# Side-chain requirements of a minibinder against a mycobacterial glutaredoxin

The site on this glutaredoxin from Mycobacteriaceae posed a mixed chemical problem. A binder had to cover nonpolar strand residues, satisfy the exposed backbone of a glycine-rich turn and accommodate several nearby carboxylates.

Target sequence: MITAMLYMQPGCIESVSAAAVLAEHRVPFLTQDVRTSEDAAVEVVDWYRTDRPDDVPATPVVVLLGGEVCFGAMQLHAHLSGLGEMTEAVAA

Starting binder, 88 residues: MSAFIKDLEEEVEELVEEMRELAKKYGSKAIKELANELRSEMQEIIDELEASDSEDDEEAKKKAMKKFMRKAHRIKKKVEKEIKKVLS

In silico complex, binder last:
Amino acid sequence: MITAMLYMQPGCIESVSAAAVLAEHRVPFLTQDVRTSEDAAVEVVDWYRTDRPDDVPATPVVVLLGGEVCFGAMQLHAHLSGLGEMTEAVAA
Amino acid sequence: MSAFIKDLEEEVEELVEEMRELAKKYGSKAIKELANELRSEMQEIIDELEASDSEDDEEAKKKAMKKFMRKAHRIKKKVEKEIKKVLS
Repeated sequence: MITAMLYMQPGCIESVSAAAVLAEHRVPFLTQDVRTSEDAAVEVVDWYRTDRPDDVPATPVVVLLGGEVCFGAMQLHAHLSGLGEMTEAVAA
Repeated sequence: MSAFIKDLEEEVEELVEEMRELAKKYGSKAIKELANELRSEMQEIIDELEASDSEDDEEAKKKAMKKFMRKAHRIKKKVEKEIKKVLS
């Protein structure tokens, strides 16, 4: 079952890195190309407005079925490896 | 569609169970109520999918997943706020 949405731009190194991280952790995902889908581009902006209203919206964004949102490949890697959970718990 | 719906139902049960465990851990009636809210809202998504006439409608599945993710995110944020209240 698909359990992740990857909002990306094909050919962008950061976006390709996020896809590689998902594959490495064996997370099945559906890609959303923000260059060809206006709905996907709007959704990226919406996720930033919800969680990072002060930041400029950018790809990649990964949303997991359980409701976790990762902004960028580094945050995704940290989350799936468990390092982000430890850091988030302390900072919260 | 029916396999997809079954997989969504399993995910709902896992999320609700996780939240109920958090409610017990932190002694929070508010988190327990959020778990019930999550189950109810996710069941609405599942009921809408079952009411559709297409088991192979990939657009309907994608839309349902997006709704699921948004609702889970919103509820998860509220749970995090409740936990911070208990720990503060």

Nothing was measured in the laboratory: structures and outcomes alike came from a prediction model.

Initially, the binder's helix 3 set M69 against target A4, M5 and V63 to L65, while H73 lay against target W47 and hydrogen-bonded to target D51 and the G67 backbone. Helix 1 covered target M1, L65 and G66. Each candidate derived from the best design so far, the parent sequence. Residues below belong to the binder unless assigned to the target.

## 1. R70→G + K76→R

R70→G + K76→R left the ranking essentially unchanged. In helix 3, glycine surrendered most of the contact with target W47, while R76 kept the backbone hydrogen bond to target G66 and reached target G67, but lacked lysine's salt bridge to target E68. Neither substitution was kept.

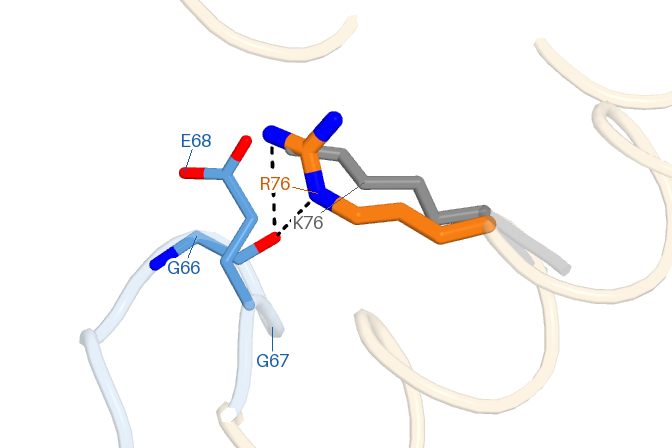
K76→R beside target G66, G67 and E68, with the old side chain gray, the new one orange and target residues blue. Only one of the repeated predictions is pictured each time, with dashes for its possible hydrogen bonds; a bond that most other predictions lack is treated as absent in the text.

## 2. D7→W + M65→Y

D7→W + M65→Y ranked worse and was discarded. W7 extended from target M1 to T3 and L65, and Y65 added a backbone hydrogen bond to target I2. However, L8 left target M1 and E80 approached the like-charged target E68, suggesting that the larger rings shifted the fit.

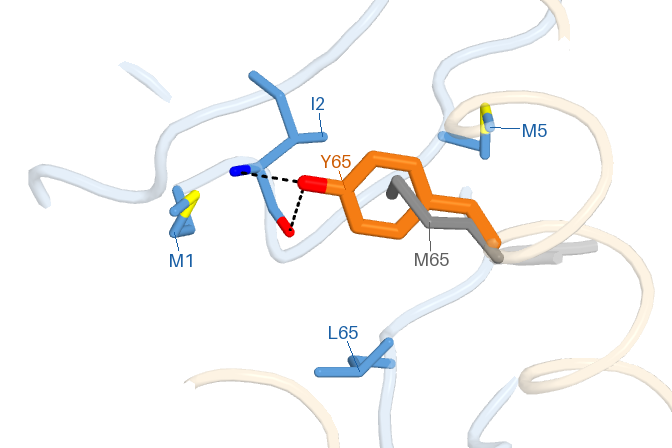
M65→Y with target M1, I2, M5 and L65.

## 3. E11→W + K66→R

E11→W + K66→R came out far behind in the prediction and was dropped. W11 still touched target L65, but R66 lost lysine's contact with target M5, hydrogen bond to target Q32 and salt bridge to target E43, which paired with R70 instead. The broad guanidinium may have fitted this polar site poorly, although tryptophan could share the blame.

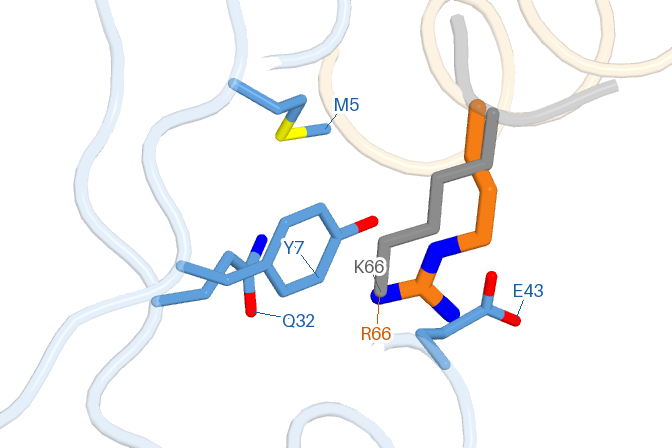
K66→R with target M5, Y7, Q32 and E43.

## 4. M19→R + F68→L

M19→R + F68→L was predicted to stabilize the complex and became the parent sequence. Where methionine had made no lasting contact, R19 reached from helix 1 to hydrogen-bond with the target G66 backbone. The smaller L68 still met target L65, now joined by L15 and M65. Either the new bond or the repacking could explain the gain.

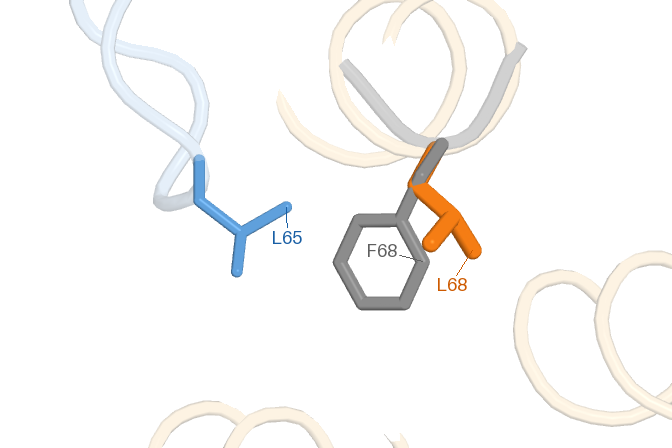
F68→L beside target L65.

## 5. F4→H + M42→Q

F4→H + M42→Q was less likely to bind, by the model, and was set aside. Both position 4 and L8 lost target M1, and glutamine in helix 2 gave up a marginal contact with target L65. More polar side chains plausibly weakened the nonpolar cover around the target's N-terminus.

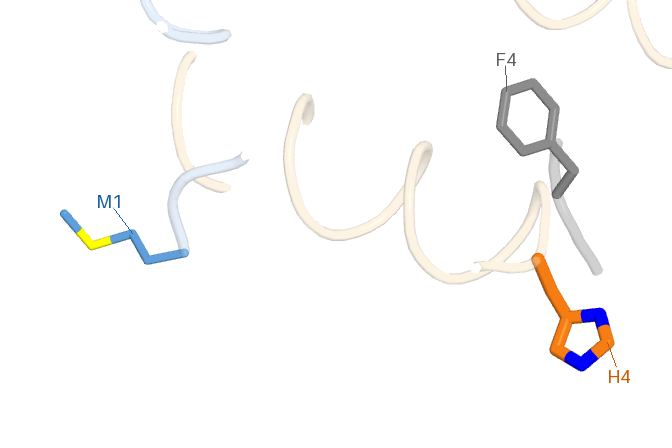
F4→H beside target M1.

## 6. E21→S + K62→M

E21→S + K62→M ranked level with the parent sequence, which was retained. Position 21 remained outside the interface, and methionine rested on target L30 as lysine had, suggesting that this contact needed no charge.

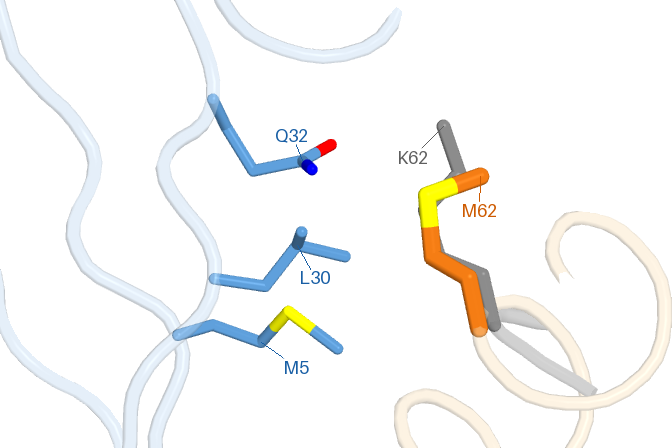
K62→M with target M5, L30 and Q32.

## 7. K25→S + L68→Q

K25→S + L68→Q was expected to leave affinity much the same and was not adopted. Neither residue at 25 engaged the target. Q68 only grazed target L65, but M42 settled against that leucine, perhaps compensating.

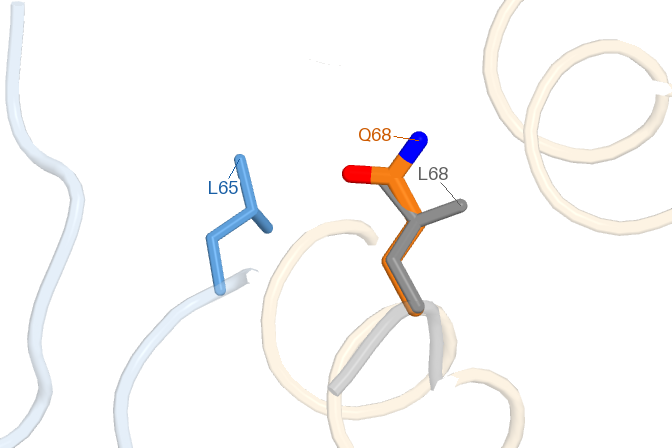
L68→Q beside target L65.

## 8. L15→I + K76→E

L15→I + K76→E was expected to reduce affinity and was rejected. Isoleucine preserved the contacts with target L65 and G66, whereas E76 replaced a salt bridge to target E68 with two neighbouring carboxylates. Repulsion was the likelier cause, even though R19 now paired with target E68.

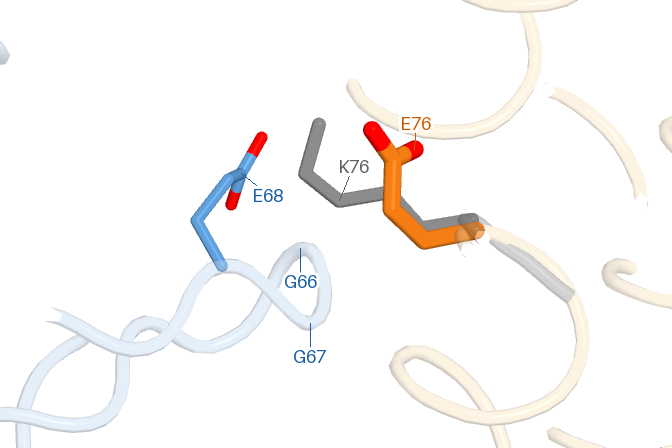
K76→E with target G66, G67 and E68.

## 9. K62→V + R70→M

K62→V + R70→M made no appreciable difference to the prediction, so the parent sequence stood. Valine maintained contact with target L30 and methionine with target W47. The original basic residues had probably served there mainly through their hydrocarbon stems.

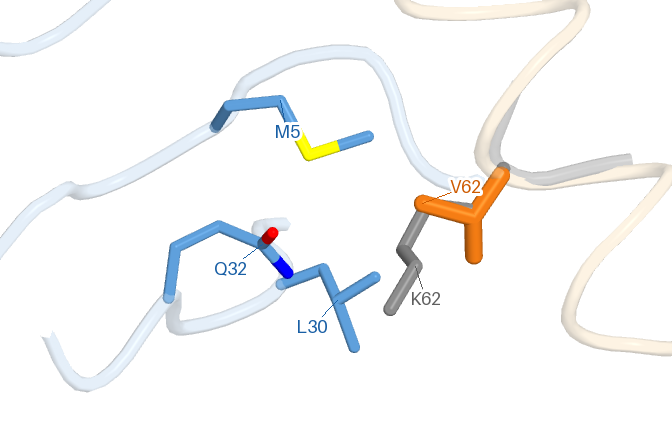
K62→V with target M5, L30 and Q32.

## 10. K66→F + R70→V

K66→F + R70→V was predicted to destabilize the complex greatly and was discarded. The binder docked differently, with F66 on the nonpolar target patch that M69 had occupied in the parent sequence, and V70 against target W47, V63 and L65. Phenylalanine could not reproduce lysine's bonds to target Q32 and E43, which may have held helix 3 in register.

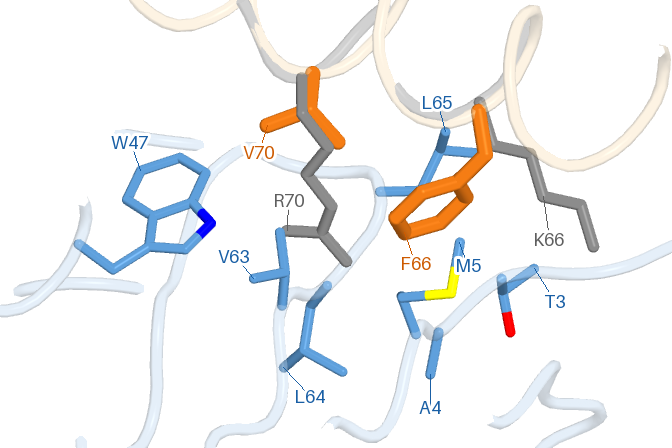
K66→F + R70→V, with the old binder laid onto the new pose, near target M5, W47, V63 and L65.

## 11. L15→K + R19→G

L15→K + R19→G came out behind in the prediction and was not kept. K15 touched target G66 but no longer target L65, and glycine removed the hydrogen bond to the target G66 backbone. Either loss could have loosened helix 1 from the turn.

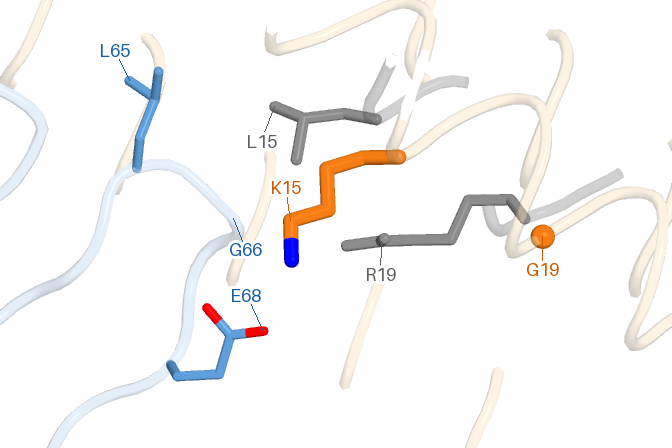
L15→K + R19→G with target L65, G66 and E68.

## 12. K76→A + K84→E

K76→A + K84→E ranked about equal to the parent sequence and did not replace it. Position 84 stayed clear of the target. Alanine forfeited the contact with target G67 and the salt bridge to target E68, suggesting that losing this attraction mattered less than introducing repulsion.

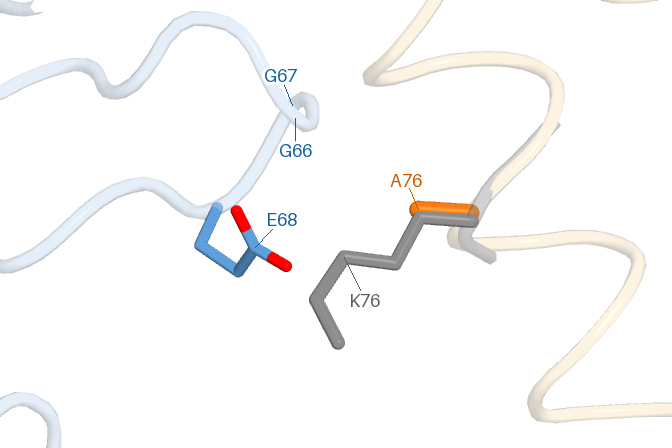
K76→A with target G66, G67 and E68.

## 13. K6→R + K76→R

K6→R + K76→R was more likely to bind, by the model, and became the parent sequence. Position 6 made no persistent contact. R76 kept the salt bridge to target E68 and added target M86, in the C-terminal tail, around which R19, L22 and V79 also gathered. This new patch probably supplied the gain. K76→R had not helped in candidate 1, but there it came with R70→G and preceded M19→R + F68→L.

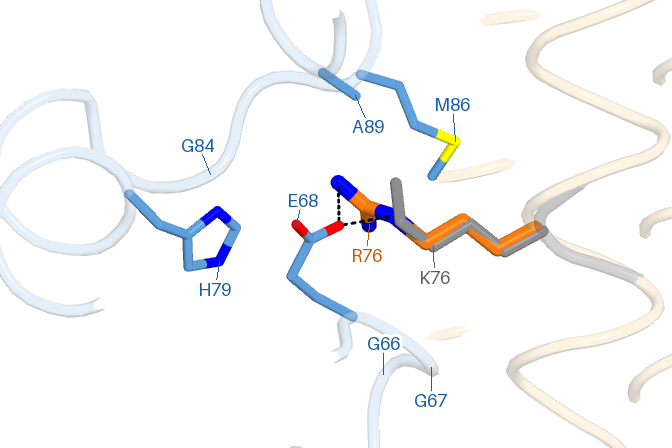
K76→R with target G67, E68, H79, M86 and A89.

## 14. A3→K + E37→Q

A3→K + E37→Q was neutral in the prediction and was not carried forward. Neither position engaged the target before or after, and R19 lost its contact with target M86 at no evident cost.

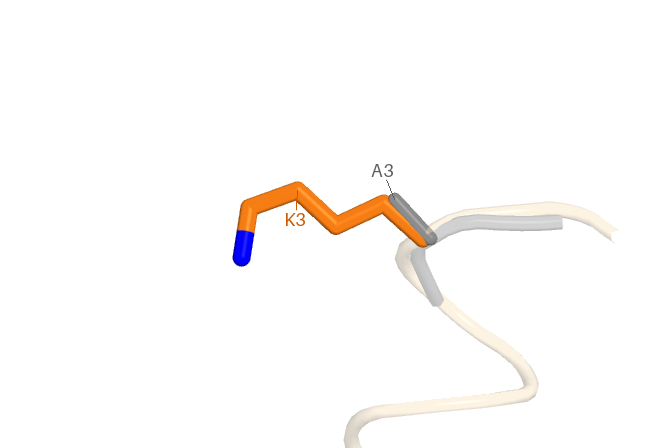
A3→K, with no target residue close enough to be drawn.

## 15. L15→I + K62→V

L15→I + K62→V left predicted stability about the same, and the parent sequence remained. I15 still covered target L65 and G66, and V62 met target L30. This tolerance of isoleucine further implicated E76 in the decline of candidate 8.

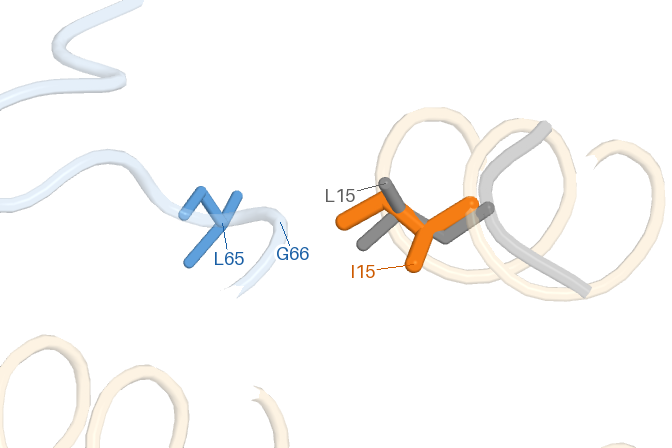
L15→I beside target L65 and G66.

## 16. E18→G + M65→I

E18→G + M65→I ranked alongside the parent sequence and was not adopted. Position 18 had no stable partner on the target, while I65 exchanged target L65 for target I2 and M5, apparently an even trade of nonpolar contacts.

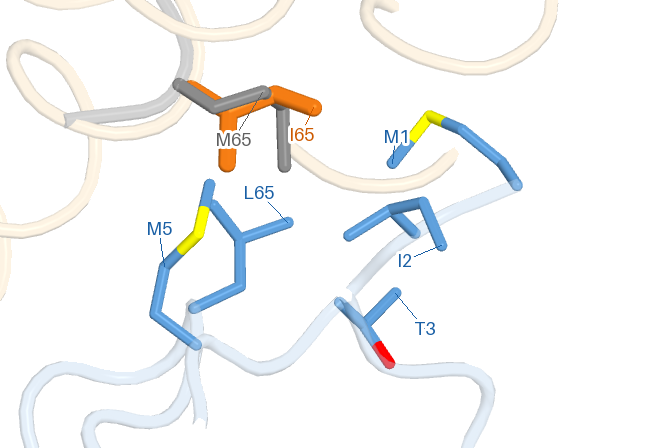
M65→I with target M1, I2, T3, M5 and L65.

## What the target favored

The best design, candidate 13, carried K6→R + M19→R + F68→L + K76→R. It ranked far better than the start, and its interface was predicted with confidence.

Final sequence: MSAFIRDLEEEVEELVEERRELAKKYGSKAIKELANELRSEMQEIIDELEASDSEDDEEAKKKAMKKLMRKAHRIRKKVEKEIKKVLS

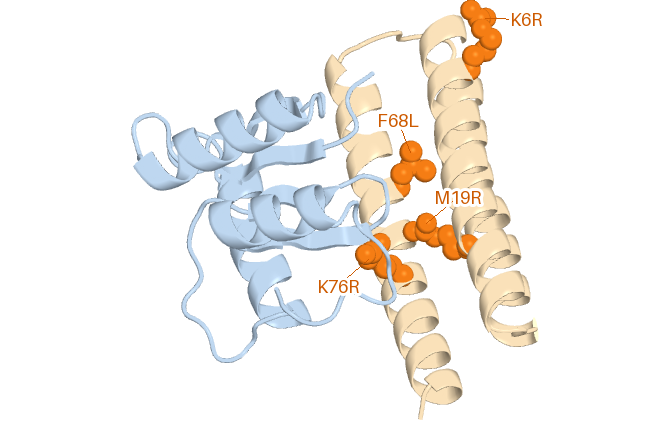
The whole final complex, with the target pale blue, the binder pale orange and side chains that differ from the start as orange spheres.

The modelled interface centred on helix 3, with nonpolar M69 on the target's strands and H73 hydrogen-bonding to target D51 and G67, although neither was tested by substitution. The predictions favored lysine at 66 for target Q32 and E43, phenylalanine at 4 for target M1, and leucine or isoleucine at 15 for target L65. They also favored arginine at 19 for the target G66 backbone and, in that background, arginine at 76 for target E68 and M86. Positions 62, 68 and 70 were more permissive, and 65 accepted methionine or isoleucine.

The predictions disfavored a carboxylate at 76, replacement of K66, bulky aromatics at 7, 11 and 65, more polar residues at 4 and 15, and glycine at 19. Because the substitutions came in pairs, each of these single-position preferences remained an inference.